# Changing a minibinder's interface with a ComF family protein

A lone arginine stood out in the binding site on this ComF family protein from Lactobacillaceae, a positive charge among acidic, polar and hydrophobic side chains. The site was mostly helical, and the binder was a 90-residue miniprotein. Every structure and every effect on binding described here was computed, and none was measured.

Target sequence: MLHNRSLLAYNEATKQFMQQYKFAGDFRLRQVFSDELRHLINDLHADLIIPIPVNEYTWKTRGFNQVVGMLNNINYENLLISKNNNQHKLQSHKKRYERLFTKQPFKLGDQSLKKIKDKKIILVDDVYTTGRTLYHAADLVQSCQPSELMSVTLAR

Starting binder sequence: SFERFSPDMSEEEVFEIIKAQLEEPVDDDFLREIARIVLAGLRRGLSAEEAMRRLKRLAKEKRASAPQRRAVMYAGILYALAEARRKAQQ

Backbone model:
């Protein structure tokens, strides 16, 4: 089970904030909570911070990664890359039947095993709802045998 | 139901809007301090960043509990949305 820490509940106020920030493209809002997010992440003492990527369509239309935009003064690595094609591999020995029917949306960047193995890793995303995005990312990162893996979001 | 911050509001109206966002109890005195800072910022046209800095200063001075810090963050969200609406109308 992937442990998650969030700053706030995902209520109507936080939903409207995220709508303004990521869909209306109000990039000025990226720094409103960046200090609080940074303090939360720093208190967890991770070795490596990996933001959830945006796909190519989002990059072309929005022009920024909303997660990265909130990571002021934090060293992170873009080790997760969004895929544009069909899932290439079935998941390993997972007991959850539904995983067999979902496509893995990410792949790992170069040198990921070396960078992740035996390290404490934090995945960062903007919102935790069903957890599907974060679980897909965690599956890839877990295959590199980190010492600890958890997630941080602005809202849940 | 979601309500907007406005510089024309009373301190009590701002307080009630903030209180409505909370999923846990926070003392009314602390919430009124937040409301006062929010309203002063709205009337002066302060940026969401500056308003948030002032709210964080209050939290530090009061050695705010986790629930109190969350109240500050919800107030910051509502402030930022009000700022965005104001700028969209210019």
């Amino acid at each position: 089970m992937l442990h998650n820490r969030s700053l706030l509940a995902y209520n109507e106020a936080t939903k409207q904030f995220m709508q303004q920030y990521k869909f209306a493209g109000d990039f000025r809002l990226r720094q409103v909570f960046s200090d609080e997010l940074r303090h939360l992440i720093n208190d967890l003492h991770a070795d490596l911070i990996i933001p959830i990527p945006v796909n190519e369509y989002t990059w072309k239309t929005r022009g920024f990664n909303q997660v990265v935009g909130m990571l002021n003064n934090i060293n992170y690595e873009n080790l997760l890359i969004s895929k544009n094609n069909n899932q290439h591999k079935l998941q390993s020995h997972k007991k959850r039947y539904e995983r067999l029917f979902t496509k893995q949306p990410f792949k790992l960047g170069d040198q990921s095993l070396k960078k992740i193995k035996d390290k404490k890793i934090i995945l960062v995303d903007d919102v935790y709802t069903t957890g599907r995005t974060l679980y897909h990312a965690a599956d890839l990162v877990q295959s590199c045998q980190p010492s600890e893996l958890m997630s941080v979001t602005l809202a849940r | 139901s979601f309500e907007r911050f406005s510089p024309d509001m009373s301190e009590e109206e701002v307080f009630e809007i903030i209180k409505a966002q909370l999923e846990e109890p926070v003392d009314d005195d602390f919430l009124r301090e937040i409301a006062r800072i929010v309203l002063a910022g709205l009337r002066r046209g302060l940026s969401a960043e500056e308003a948030m800095r002032r709210l964080k200063r209050l939290a530090k001075e009061k050695r705010a509990s986790a629930p109190q810090r969350r109240a500050v963050m919800y107030a910051g969200i509502l402030y930022a949305l009000a700022e965005a609406r104001r700028k969209a109308q210019q």

In the starting model, the binder's fourth helix laid Met73, Tyr74, Ile77 and Leu81 across a hydrophobic patch that included target Leu8, Phe17 and Phe33. The binder's loop residues Phe2 and Glu23 rested nearby, and Lys56, on its third helix, formed salt bridges with target Asp35 and Glu36. In each round a script changed the incumbent, the best binder so far, and the variant was compared with it.

Round 1. Serine went in place of both Met73 and Leu81 on the fourth helix, and the pair was expected to reduce affinity greatly. The methionine had reached target Leu7, Leu8, Phe33 and Glu36, whereas Ser73 reached only the phenylalanine. Ser81 traded packing against target Phe17 for a hydrogen bond to its backbone. Lost hydrophobic cover probably outweighed that bond.

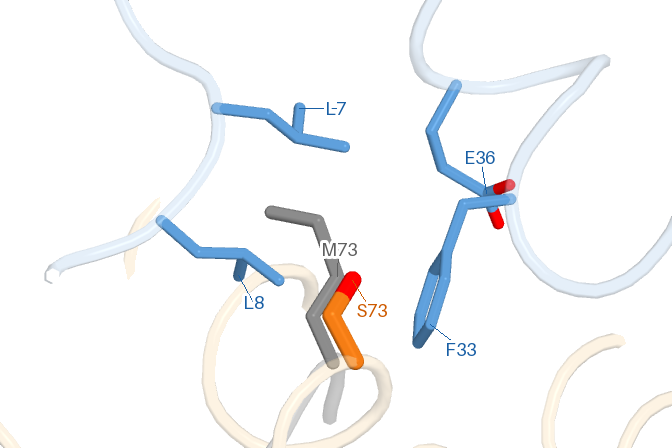
Serine (orange) in place of binder Met73 (gray), with target Leu7, Leu8, Phe33 and Glu36 (blue). Only one of the repeated predictions is pictured each time, with dashes for its possible hydrogen bonds; a bond that most other predictions lack is treated as absent in the text.

Round 2. With valine in place of Phe2 and Glu23, phenylalanine in place of Gln21 and arginine in place of Met52, predicted affinity was about unchanged, and the incumbent stayed. Val2 let go of target Ala13, while Phe21, on the first helix, settled against it. Val23 still met target Ala9, and position 52 shifted from target Phe33 to Val32. Gains and losses may have cancelled.

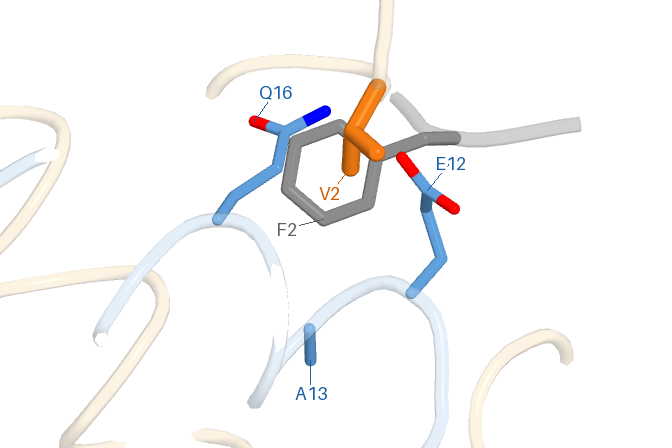
Valine in place of binder Phe2, beside target Glu12, Ala13 and Gln16.

Round 3. Alanine in place of Phe2 and phenylalanine in place of Leu81 were expected to reduce affinity sharply. The variant could not be placed reliably on the target, so its contacts were unknown. Alanine presumably covered less of target Glu12, Ala13 and Gln16, while a rigid ring may have fitted poorly where leucine had met target Gln16 and Phe17.

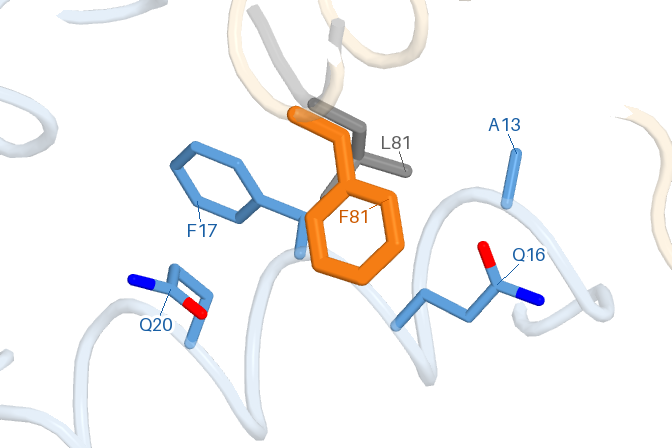
Phenylalanine in place of binder Leu81, with target Ala13, Gln16, Phe17 and Gln20.

Round 4. This variant carried phenylalanine in place of Gln21 and glutamine in place of Glu23, and reduced affinity was expected. Phe21 made firmer contact with target Ala13, but Gln23 only grazed target Ala9, on which the glutamate had rested. The ring apparently did not make up for the looser loop contact or the lost charge.

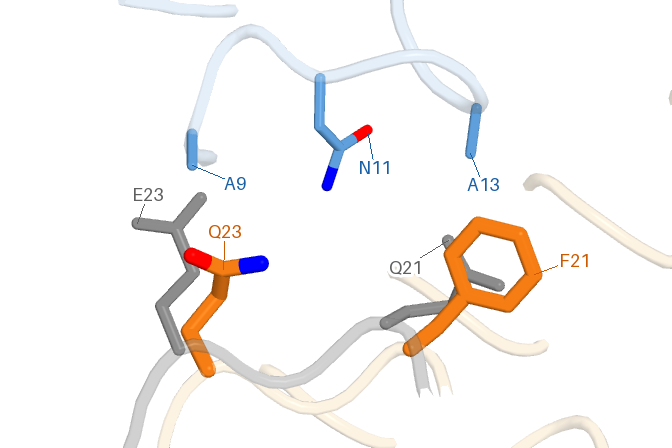
Phenylalanine and glutamine in place of binder Gln21 and Glu23, near target Ala9, Asn11 and Ala13.

Round 5. Isoleucine in place of Phe2, valine in place of Met73, glutamate in place of Ile77 and glycine in place of Ala80 brought a large expected reduction in affinity. No dependable bound structure emerged. Ile77 had sat amid target Leu8, Ala13, Thr14, Phe17 and Phe33, where burying a charge would probably be costly. Glycine also tends to destabilize helices, so the blame could not be assigned.

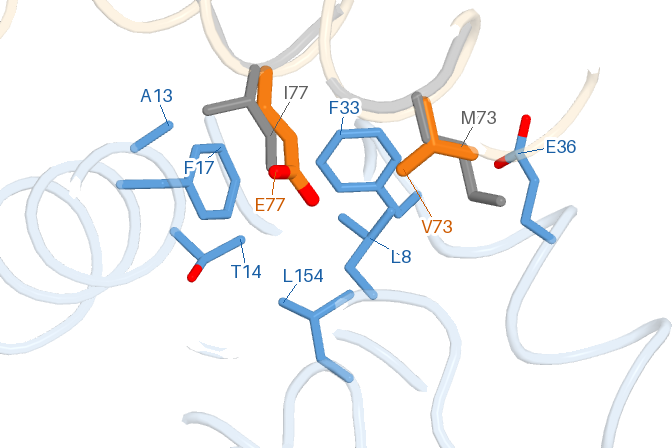
Glutamate and valine in place of binder Ile77 and Met73, overlaid on the incumbent's pose near target Leu8, Phe17 and Phe33.

Round 6. The changes were tryptophan in place of Glu23, serine in place of Ala48, asparagine in place of Lys56 and glutamine in place of Lys87. They were expected to reduce affinity greatly, and the binder's placement was uncertain. Neutral asparagine could not keep the salt bridges to target Asp35 and Glu36. Any relief from removing Lys87's positive charge beside target Arg28 was evidently insufficient.

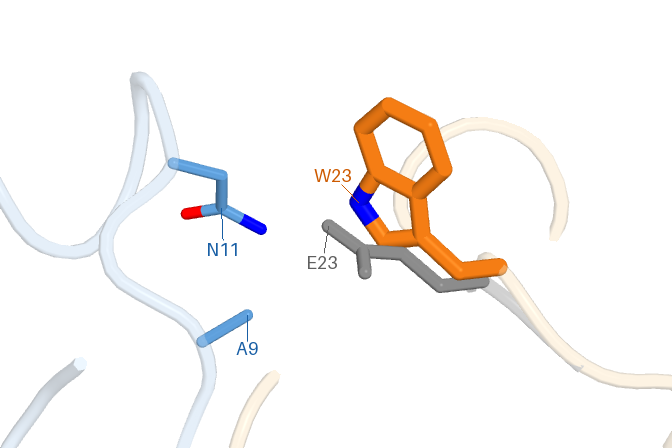
Tryptophan in place of binder Glu23, superimposed on the incumbent's pose by target Ala9 and Asn11.

Round 7. Phenylalanine went in place of Glu23, glycine in place of Met73 and tryptophan in place of Lys87. Expected affinity fell steeply, and the modelled complex was too doubtful to interpret. Having no side chain, glycine could not replace methionine's broad contact around target Leu8 and Phe33, though the bulky new rings may also have contributed.

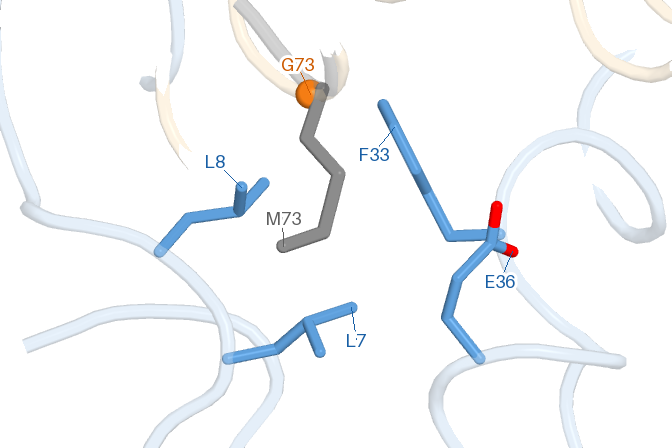
Glycine in place of binder Met73, facing target Leu7, Leu8, Phe33 and Glu36.

Round 8. Leucine in place of Phe2, valine in place of Leu31, phenylalanine in place of Ala48 and glutamine in place of Tyr74 were expected to reduce affinity severely. Gln74 hydrogen-bonded to target Asn11 but gave up tyrosine's packing on target Leu8 and its bond to the backbone of target Ala9. Leu2 lost target Glu12, and position 31 remained off the interface. The losses seemed to outweigh Phe48's new reach to target Arg28 and Val32.

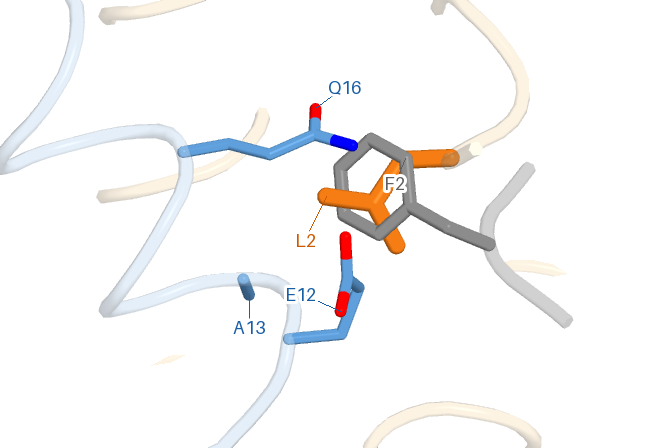
Leucine in place of binder Phe2, alongside target Glu12, Ala13 and Gln16.

Round 9. Isoleucine in place of Phe2 and aspartate in place of Glu49 were expected to enhance affinity, and this variant became the incumbent. Ile2 kept target Glu12 and Gln16 but left target Ala13, whose backbone now hydrogen-bonded to binder Gln21. On the third helix, Asp49 dropped faint contacts with target Arg28 and Gln31. The new bond may have helped, although neither change was tested alone.

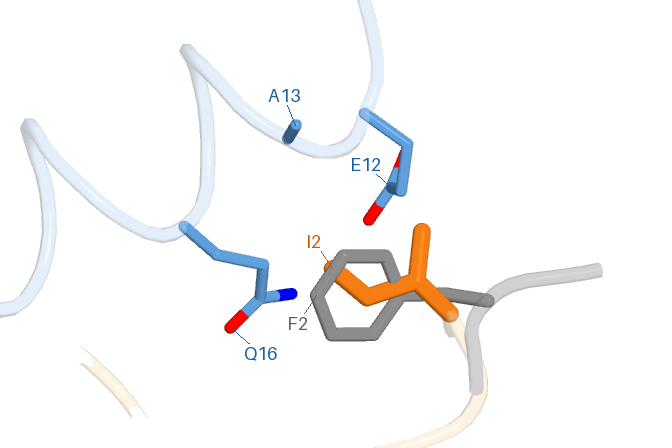
Isoleucine in place of binder Phe2, with target Glu12, Ala13 and Gln16.

Round 10. Threonine in place of Ser1, aspartate in place of Glu23 and serine in place of Ala84 left expected affinity much the same, and none was kept. Ser84, on the fourth helix, gained hydrogen bonds to target Gln20 and Asp26. Meanwhile Thr1 and Asp23 drew back from the target, and binder Gln21 lost its bond to target Ala13. Exposed hydrogen bonds compete with water, which may have limited the gain.

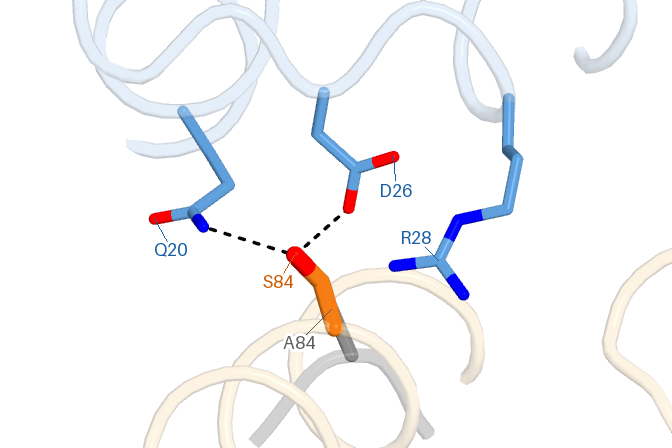
Serine in place of binder Ala84, near target Gln20, Asp26 and Arg28.

Round 11. The variant had lysine in place of Ser1, arginine in place of Lys56, methionine in place of Tyr74 and tyrosine in place of Leu81. Greatly reduced affinity was expected, with no trustworthy arrangement of the two chains. Methionine lacked the tyrosine hydroxyl for bonding to the backbone of target Ala9, and another ring occupied position 81. Either could have mattered.

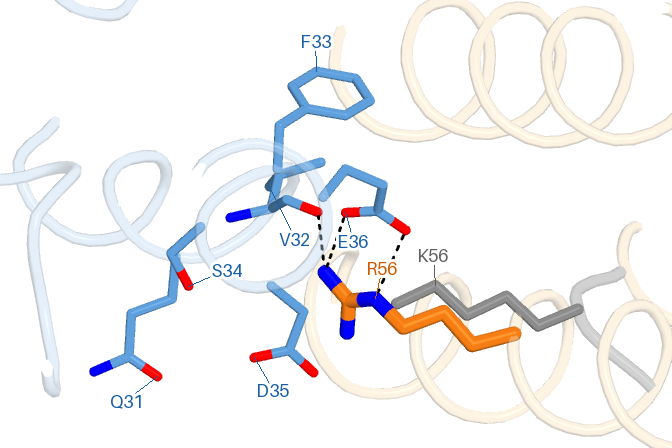
Arginine in place of binder Lys56, beside the target stretch from Gln31 to Glu36.

Round 12. Threonine in place of Lys56 and phenylalanine in place of Tyr74 were expected to reduce affinity. The salt bridge to target Glu36 became a hydrogen bond. Phe74 lay against target Ala13, losing target Leu8, Asn11 and the bond to Ala9, and binder Gln21 lost its hydrogen bonds too. Since phenylalanine is tyrosine without the hydroxyl, that group may have held the ring in position.

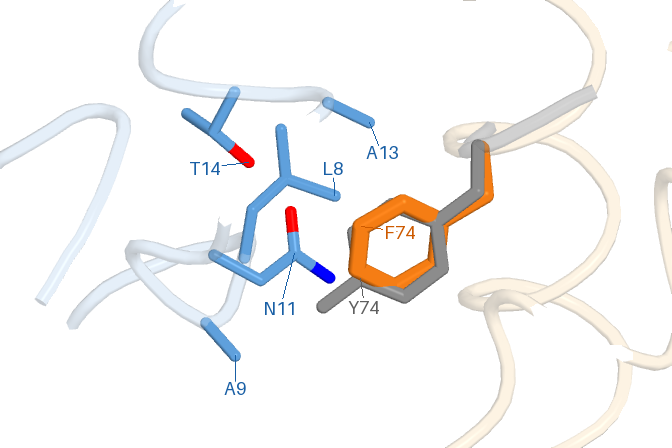
Phenylalanine in place of binder Tyr74, among target Leu8, Ala9, Asn11, Ala13 and Thr14.

Round 13. Valine went in place of Gln21, leucine in place of Ala48 and alanine in place of Leu81. Enhanced affinity was expected, and all three were carried forward. From the third helix, Leu48 reached target Leu29 and Val32, hydrophobic surface that alanine had left unused. Binder Asp49 gained a salt bridge to target Arg28, and binder Glu23 a hydrogen bond to target Asn11. These gains apparently outweighed weaker contacts at positions 21 and 81 and the loss of Lys56's salt bridge.

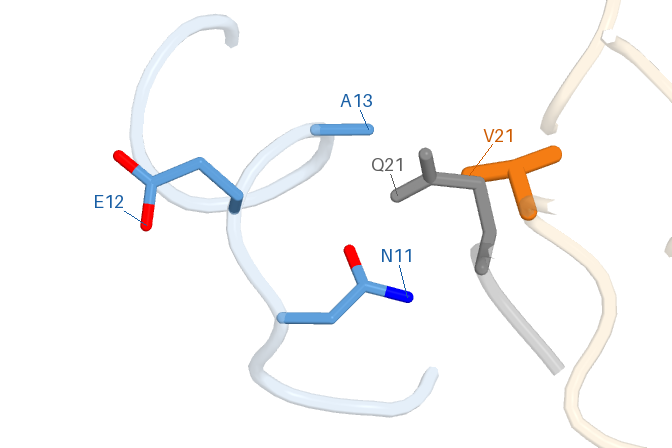
Valine in place of binder Gln21, next to target Asn11, Glu12 and Ala13.

Round 14. Glutamine returned in place of Val21 and leucine in place of Ala81, along with aspartate in place of Glu33 and lysine in place of Ala84. The set was expected to enhance affinity and gave the new incumbent. Gln21 hydrogen-bonded to target Asn11, Leu81 covered target Ala13 and Gln16, and Lys84 lay along target Gln20. Binder Asp33 made no lasting contact. Refilling these positions while keeping Leu48 plausibly offset the loss of Asp49's salt bridge and Glu23's hydrogen bond.

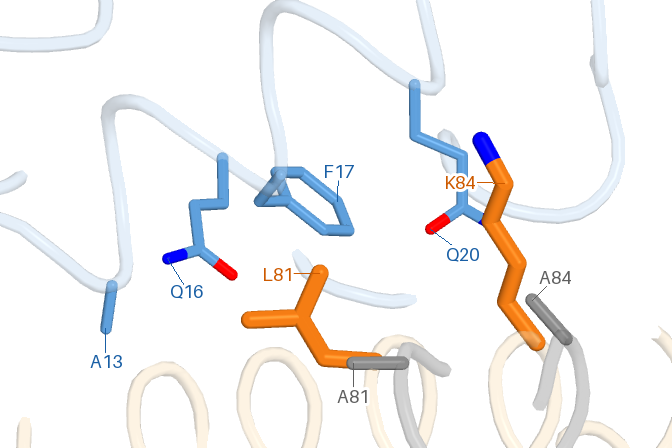
Leucine and lysine in place of binder Ala81 and Ala84, with target Ala13, Gln16, Phe17 and Gln20.

Round 15. With valine in place of Ile77 and threonine in place of Lys84, a large reduction in affinity was expected. Yet Val77 still touched target Ala13 and Phe17, and Thr84 kept target Gln20 while adding a hydrogen bond to it. The contacts did not explain the result, although shorter, beta-branched side chains may have packed less snugly or suited the helix less.

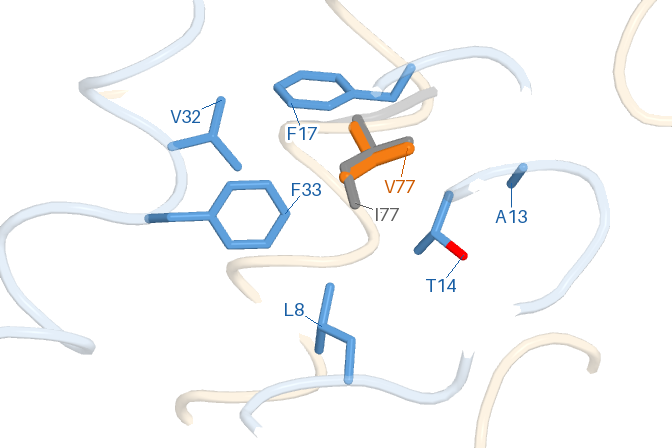
Valine in place of binder Ile77, surrounded by target Leu8, Ala13, Phe17 and Phe33.

Round 16. Phenylalanine in place of Ile2, leucine in place of Asp49, glycine in place of Met73 and isoleucine in place of Tyr74 were expected to reduce affinity drastically. No reliable binding geometry was found. Met73 and Tyr74 had jointly covered target Leu8 and its surroundings, so losing both, with the bond to target Ala9, was the likeliest cause.

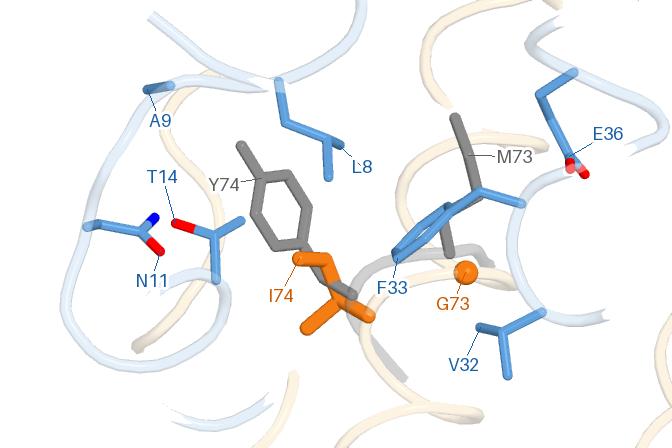
Glycine and isoleucine in place of binder Met73 and Tyr74, opposite target Leu8, Ala9, Phe33 and Glu36.

Round 17. Phenylalanine in place of Leu81 and arginine in place of Lys84 were expected to reduce affinity. The ring kept target Gln16 and exchanged target Ala13 for Phe17, while arginine met target Gln20 as lysine had. No obvious defect appeared in the contacts, but the result agreed with earlier rounds that put a ring at position 81.

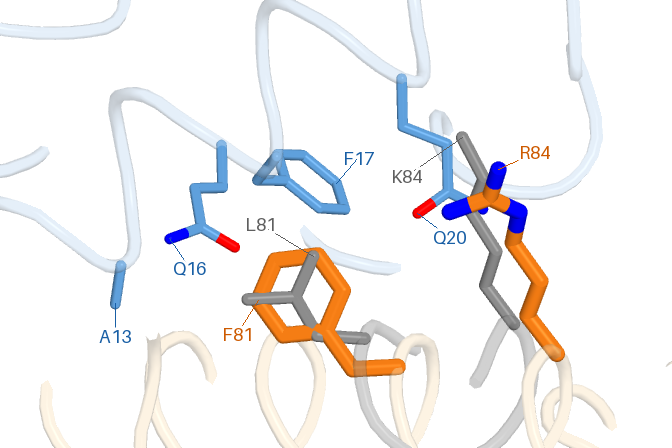
Phenylalanine and arginine in place of binder Leu81 and Lys84, by target Ala13, Gln16, Phe17 and Gln20.

The best design overall came from round 14, with predicted affinity far above that of the start. It carried isoleucine in place of Phe2, aspartate in place of Glu33 and Glu49, leucine in place of Ala48 and lysine in place of Ala84.

Final binder sequence: SIERFSPDMSEEEVFEIIKAQLEEPVDDDFLRDIARIVLAGLRRGLSLDEAMRRLKRLAKEKRASAPQRRAVMYAGILYALAEKRRKAQQ

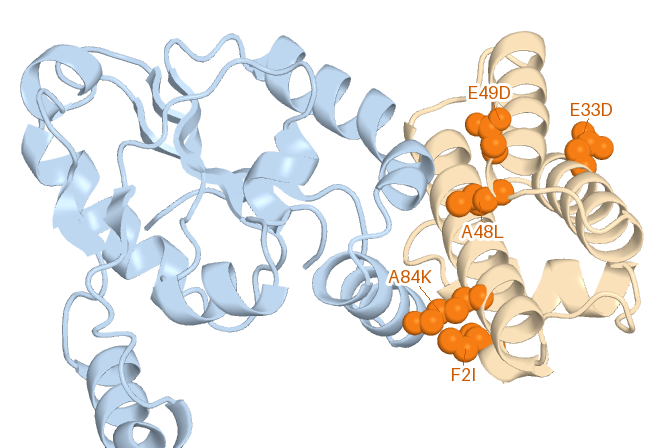
The final complex, with the target pale blue, the binder pale orange and the side chains that differed from the start as orange spheres.

The predictions favored a hydrophobic face on the binder's fourth helix. In the confidently modelled final interface, long, flexible Met73 spanned target Leu7, Leu8, Val32, Phe33 and Glu36. Tyr74 combined packing on target Leu8 with a hydrogen bond to the backbone of target Ala9, and aliphatic Ile77 and Leu81 together covered target Ala13, Gln16 and Phe17. Leu48 extended this face toward target Leu29 and Val32, and Ile2 toward target Glu12 and Ala13.

Around that core, the favored design used long polar side chains: Gln21 at target Asn11, Glu23 at target Ala9 and Lys84 at target Gln20. Binder Lys56, Arg69 and Glu83 formed salt bridges with target Asp35, Glu36 and the lone Arg28, respectively. Because changes always came in groups, each positional preference remained an inference. With that caution, the predictions favored avoiding small residues at 73, replacements for tyrosine at 74, a shorter or charged side chain at 77, aromatic rings at 81 and loss of the positive charge at 56.